Client: The target is an Acinetobacter peptidase M23 domain-containing protein: MGKYKHLITMFFVCFVNAAYAKNSIQSCEEAVTKLTVNKKHDFNLMSKSCDFEENPFIENFLINGKQKRFVNKYSMDGGKWPQKLEAVSIYKQKNKVPVLITLHTQRWDTPTINGVTYSINLYKIINNNEGVNLIDISKILGEDKSGLDGVSDDYMHFKFKDINSIKEWLDKNYK

The starting minibinder is: MELLKKTPKGLTKKEAEKYIEELKKKAKKEYGKKLKYLFRSPGNDPKVEYWIFKLGNKFIPIEYKKE

Consultant: All structures and binding effects here are computed, and would need experiments to confirm them.

Client: The first mutant carries p.Asn44Asp and p.Gly56Asn in the binder's loops. Asn44 rests against target Lys80, and Gly56 grazes target Glu143. Does this damage binding?

Consultant: It doesn't; predicted binding improves, and this becomes the baseline. Neither new residue holds a steady contact, but binder Lys54 gains a salt bridge to target Glu143, and binder Tyr50 shifts from target Gly78 to Trp81. The benefit may be indirect.

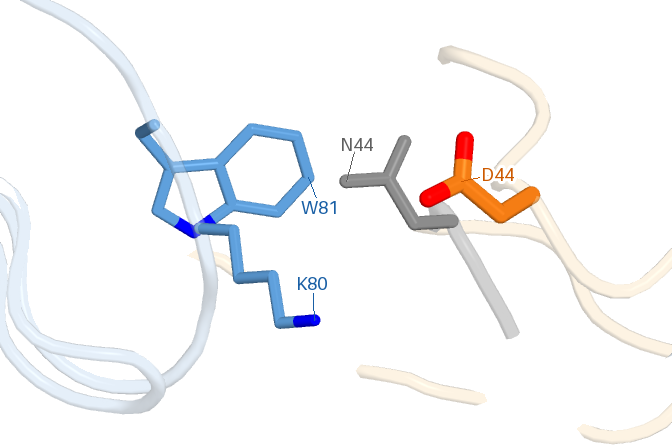
The p.Asn44Asp site near target Lys80 and Trp81, with the old side chain gray, the new one orange and target residues blue. These views use one predicted model apiece and draw its polar contacts as dashes; a bond that most other predictions lack is treated as absent in the text.

Client: On binder strand 3, Phe59 touches target Met76, Thr117, Tyr118, Ser146 and Gly147, while Pro61 meets target Met76 and Trp81. Does p.Phe59Thr with p.Pro61Ile outperform the baseline?

Consultant: No, it is predicted to underperform badly, with no reliable binding arrangement. Threonine probably cannot cover the ring's broad patch, though either replacement could be responsible.

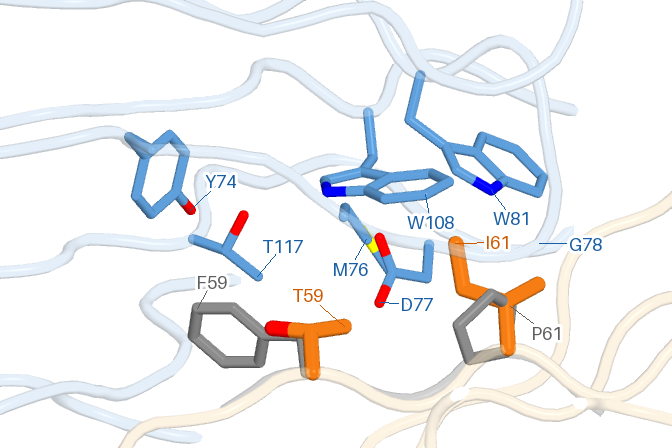
Replacements p.Phe59Thr and p.Pro61Ile, overlaid on the baseline near target Met76, Trp81 and Thr117.

Client: Ser41, on binder strand 1, touches target Trp108. Quick check on p.Ser41Val: gain, loss, or wash?

Consultant: A predicted gain, and it is carried forward. Valine keeps target Trp108 and adds Trp81, Thr110 and Ile113. A branched, nonpolar side chain likely suits this largely hydrophobic patch better than a hydroxyl.

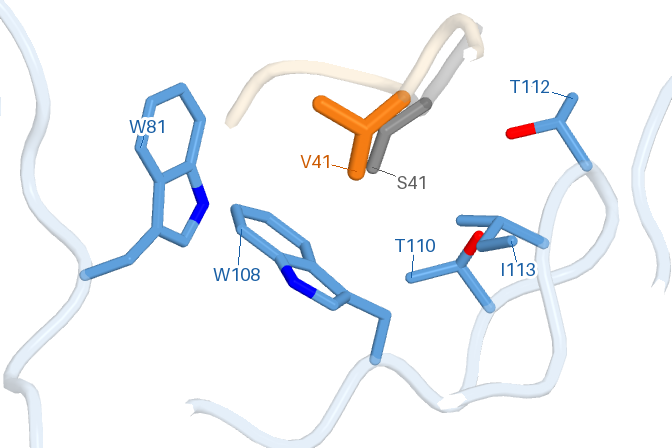
The p.Ser41Val site among target Trp81, Trp108, Thr110 and Ile113.

Client: Binder Leu38 on strand 1 touches target Met156, and binder Tyr50 on strand 2 leans on target Trp81. Would p.Leu38Phe with p.Tyr50Gln be an upgrade?

Consultant: No, a large predicted downgrade. Phenylalanine lies against target Gly147 and Leu148, while glutamine hydrogen-bonds to the target's Gly78 backbone. Losing aromatic contact with Trp81 may outweigh these additions.

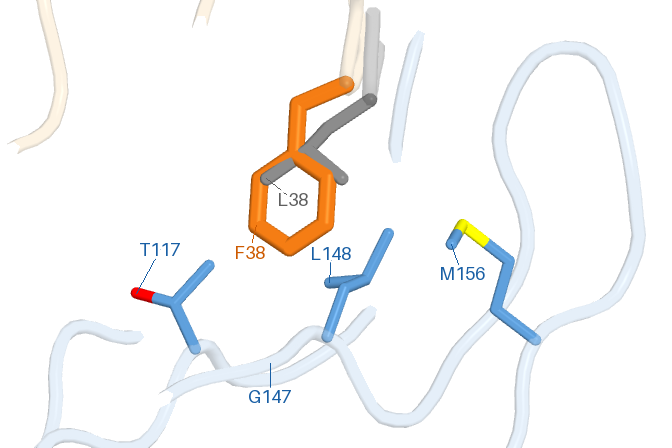
The p.Leu38Phe site near target Gly147, Leu148 and Met156.

Client: Binder Arg40 bonds through its backbone to target Thr112 and forms a salt bridge with Asp153. Binder Val41 and Phe59 occupy the patches described. Do p.Arg40Lys, p.Val41Leu and p.Phe59Tyr together damage binding?

Consultant: They do; predicted binding suffers severely, and no dependable complex emerges. These conservative replacements may disturb a close fit, but their effects cannot be separated.

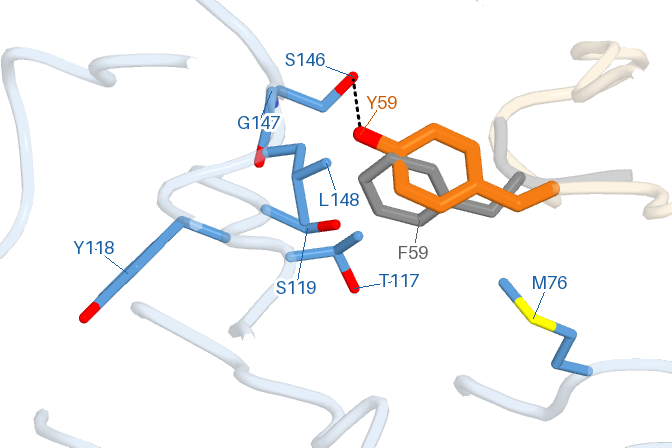
The p.Phe59Tyr site near target Met76, Thr117 and Tyr118.

Client: Binder Phe39 touches target Trp108, Ile113, Thr117 and Leu148; binder Ile52, on strand 2, touches target Trp81; binder loop residue Lys33 has no steady partner. Does combining p.Lys33Leu, p.Phe39Met and p.Ile52Val outperform the baseline?

Consultant: Yes, it is predicted to, and it becomes the baseline. Met39 keeps the same partners, while Leu33 and Val52 have no lasting ones. Binder Tyr37 gains packing against target Asp153, and binder Arg40 a backbone hydrogen bond to target Ser152. Flexible methionine may let strand 1 settle better, though no replacement earns sole credit.

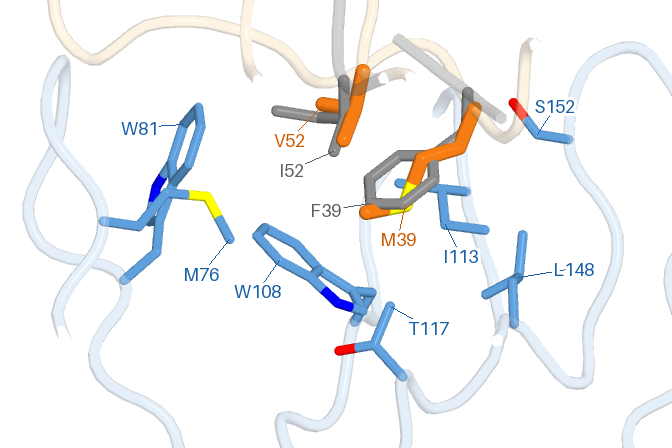
Replacements p.Phe39Met and p.Ile52Val near target Trp81, Trp108 and Leu148.

Client: Binder Leu38 now touches target Leu148, and binder Arg40 holds target Thr112, Ser152 and Asp153. Is p.Leu38Phe with p.Arg40Trp a gain, loss, or wash?

Consultant: A heavy predicted loss, with no convincing placement. Tryptophan cannot form the salt bridge, and both rings may crowd the strand.

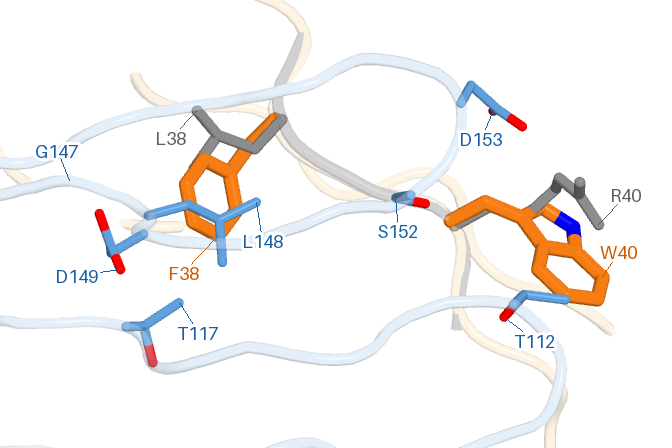
Replacements p.Leu38Phe and p.Arg40Trp, overlaid on the baseline near target Thr112, Leu148 and Asp153.

Client: Binder Asn56 has no steady target contact. Would reverting it with p.Asn56Gly be an upgrade?

Consultant: No, a steep predicted downgrade. Glycine only brushes target Ser146, and neighbouring binder Asn57 loses hydrogen bonds to target Gly142 and Ser146. Asn56 probably helps shape the loop for its neighbour.

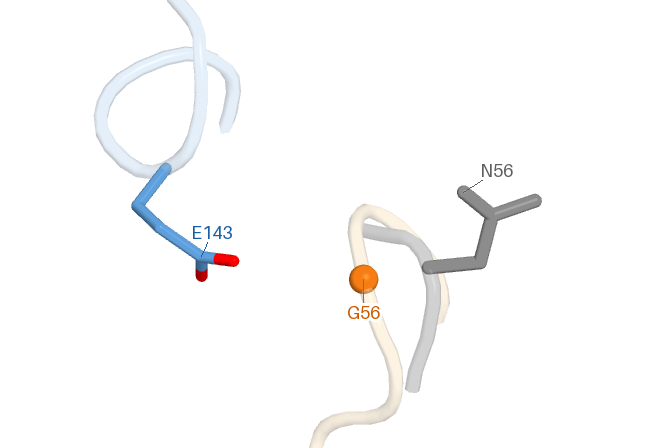
The p.Asn56Gly site near target Glu143.

Client: Besides making those bonds, binder Asn57 rests against target Lys145. Does p.Asn57Leu damage binding?

Consultant: It does; predicted binding suffers greatly, leaving the complex uncertain. Leucine is similar in size, but its side chain cannot hydrogen-bond, which likely unfastens the loop.

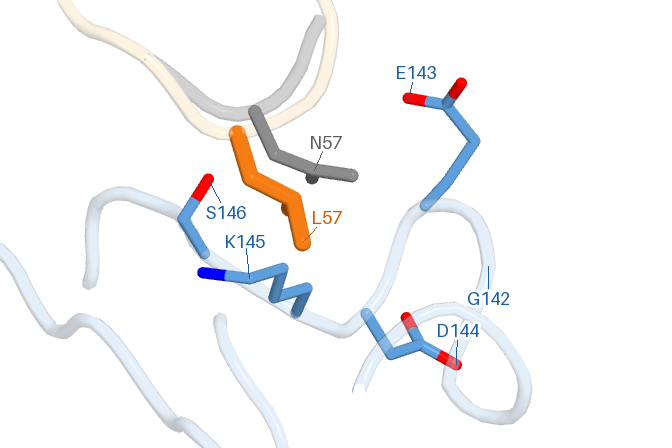
Replacement p.Asn57Leu, overlaid on the baseline near target Gly142, Lys145 and Ser146.

Client: Binder Tyr37 hydrogen-bonds to target Asp153, and binder Pro42 touches target Thr110. Do p.Tyr37Glu and p.Pro42Thr, together with p.Asn57Leu, outperform the baseline?

Consultant: No, the prediction is far worse, with no trustworthy arrangement. The leucine is harmful alone, and glutamate may also repel Asp153.

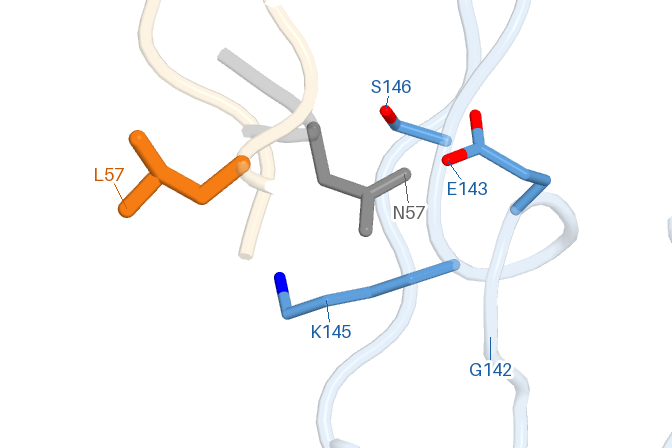
This mutant's p.Asn57Leu, overlaid on the baseline near target Gly142 and Ser146.

Client: What about p.Arg40Lys with p.Asn57Ser, at the binder's links to target Asp153 and Gly142: gain, loss, or wash?

Consultant: A large predicted loss. Lysine keeps target Thr112 but loses Ser152 and Asp153. Serine bonds instead to target Ser119, Ile120 and Asn121, and binder Lys54 loses its salt bridge. The loop seems to shift, and its new bonds apparently do not compensate.

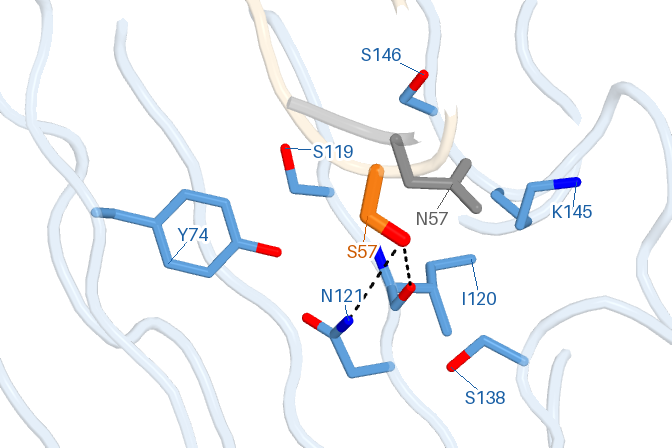
Replacement p.Asn57Ser near target Ser119, Ile120 and Asn121, with the baseline binder overlaid on the mutant's pose.

Client: Binder Met39 contacts target Trp108, Ile113, Thr117 and Leu148, next to binder Arg40's salt bridge. Would p.Met39Leu with p.Arg40Lys be an upgrade?

Consultant: No, a major predicted downgrade. Leucine reaches only target Leu148 and Ser152, and lysine merely skims target Ile113. Both may lack the reach of the residues they replace.

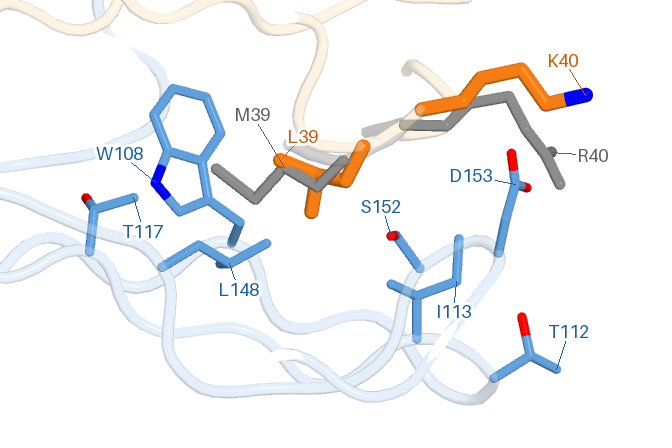
Replacements p.Met39Leu and p.Arg40Lys near target Ile113, Leu148 and Ser152.

Client: On binder strand 2, Lys54 bonds to target Glu143 and Ser146, and Glu49 grazes target Thr112. Binder Tyr37 holds target Asp153. Do p.Tyr37Leu, p.Glu49Ala and p.Lys54Gln together damage binding?

Consultant: They do; predicted binding drops sharply, without a reliable pose. Removing the tyrosine's hydroxyl and the lysine's charge plausibly weakens both links to acidic target residues.

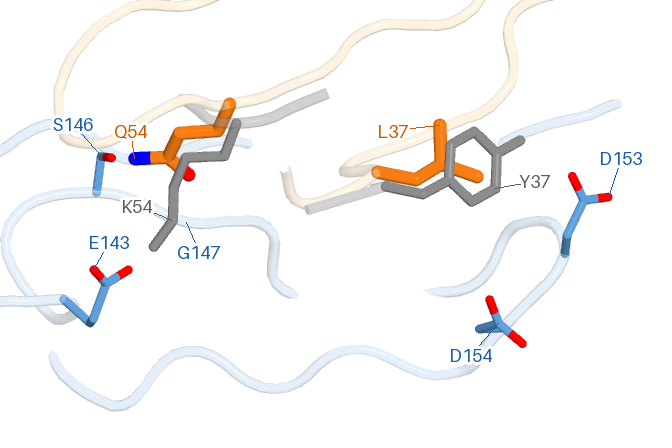
Replacements p.Lys54Gln and p.Tyr37Leu, overlaid on the baseline near target Glu143 and Asp153.

Client: Binder Lys36, on strand 1, hardly reaches target Met156. Does p.Lys36Arg outperform the baseline?

Consultant: No, predicted performance is on par, so the baseline stays. Arginine forms a salt bridge with target Glu143, perhaps adding little because binder Lys54 already pairs with it.

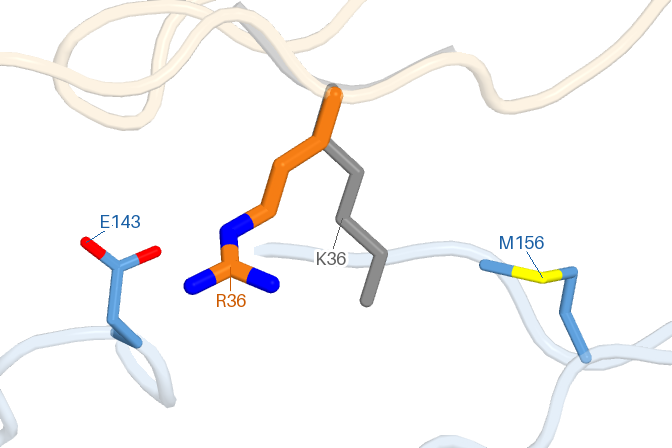
The p.Lys36Arg site near target Glu143 and Met156.

Client: Binder Val41, Pro42 and Phe59 cover the target's Trp81 and Trp108 pair, Thr110 and the Met76 patch, respectively. Combining p.Val41Ala, p.Pro42Gly and p.Phe59Ala: gain, loss, or wash?

Consultant: A severe predicted loss, with no well-defined complex. Shrinking all three probably removes too much nonpolar surface.

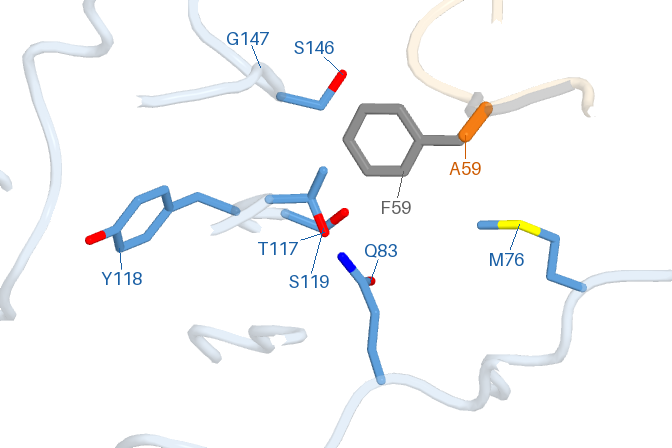
Replacement p.Phe59Ala, overlaid on the baseline near target Met76, Thr117 and Tyr118.

Client: Suppose p.Val41Thr and p.Phe59Asn go in against those same tryptophan and Met76 patches. An upgrade?

Consultant: No, a large predicted downgrade, and the placement is unclear. Polar groups likely pay to shed water here without finding good partners.

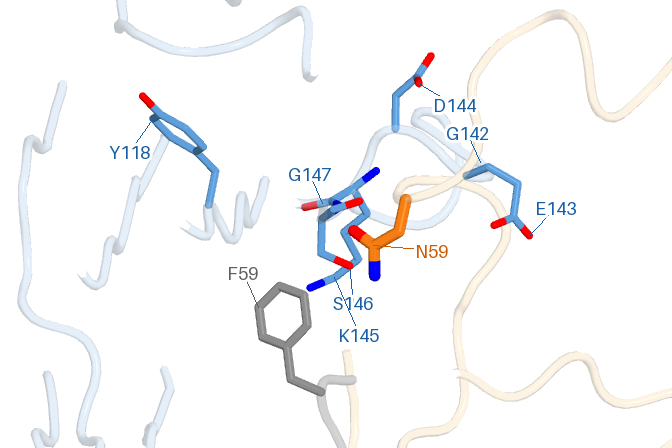
Replacement p.Phe59Asn, overlaid on the baseline near target Tyr118, Ser146 and Gly147.

Client: Binder Arg40 and Lys54 pair with target Asp153 and Glu143, respectively. Does p.Arg40Glu with p.Lys54Arg damage binding?

Consultant: It does; predicted binding suffers badly, with no credible docking. Glutamate probably repels Asp153, while the arginine's own effect is unknown.

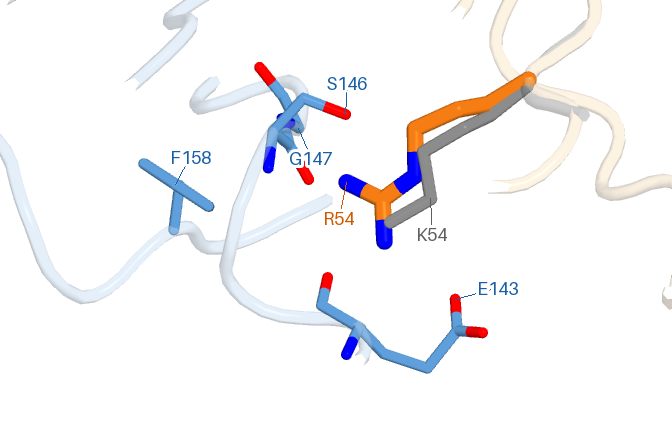
Replacement p.Lys54Arg, overlaid on the baseline near target Glu143 and Ser146.

Client: Binder Tyr37, Val41 and Asn57 engage the target's Asp153, tryptophan pair and Ser146 region, respectively. Does combining p.Tyr37His, p.Val41Trp and p.Asn57Tyr outperform the baseline?

Consultant: No, it is predicted to fall far short, with no settled arrangement. The bulky rings at 41 and 57 may crowd the interface and disrupt the loop's bonds.

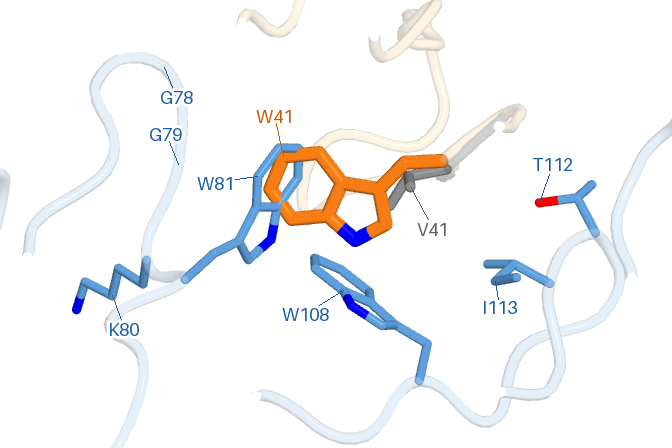
Replacement p.Val41Trp, overlaid on the baseline near target Trp81 and Trp108.

Client: Which design is best overall?

Consultant: The one carrying p.Lys33Leu, p.Phe39Met, p.Ser41Val, p.Asn44Asp, p.Ile52Val and p.Gly56Asn. Its interface is confidently modelled, and it is predicted to bind far better than the start: MELLKKTPKGLTKKEAEKYIEELKKKAKKEYGLKLKYLMRVPGDDPKVEYWVFKLNNKFIPIEYKKE

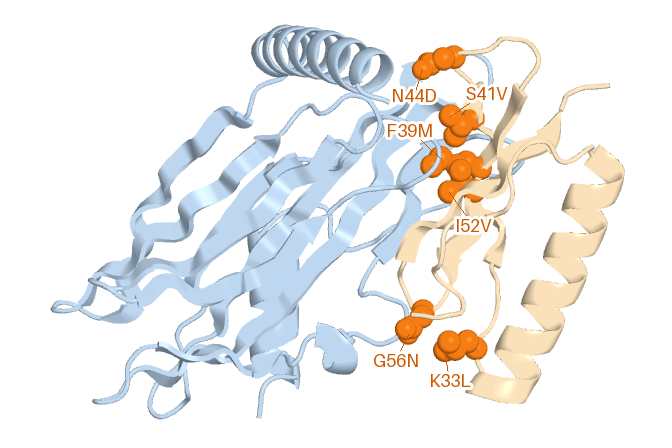
The final complex, with the target pale blue, the binder pale orange and side chains that differ from the start as orange spheres.

Client: What does this target want from a binder?

Consultant: The predictions favor a fitted nonpolar centre: binder Met39 and Leu38 against target Leu148, compact Val41 against target Trp81 and Trp108, and aromatic Phe59 across the target's Met76 patch. Binder Pro42, Tyr50 and Pro61 extend that packing.

Around it, they favor polar partners: binder Arg40 and Tyr37 for target Asp153, positively charged Lys54 for target Glu143, and Asn57 for target Gly142 and Ser146, apparently supported by binder Asn56.

They disfavor glycine at binder position 56 and leucine at 57. Less certainly, because these replacements come in combinations, they argue against phenylalanine at 38, bulk at 41, small or polar residues at 59, and replacing Arg40, even with lysine.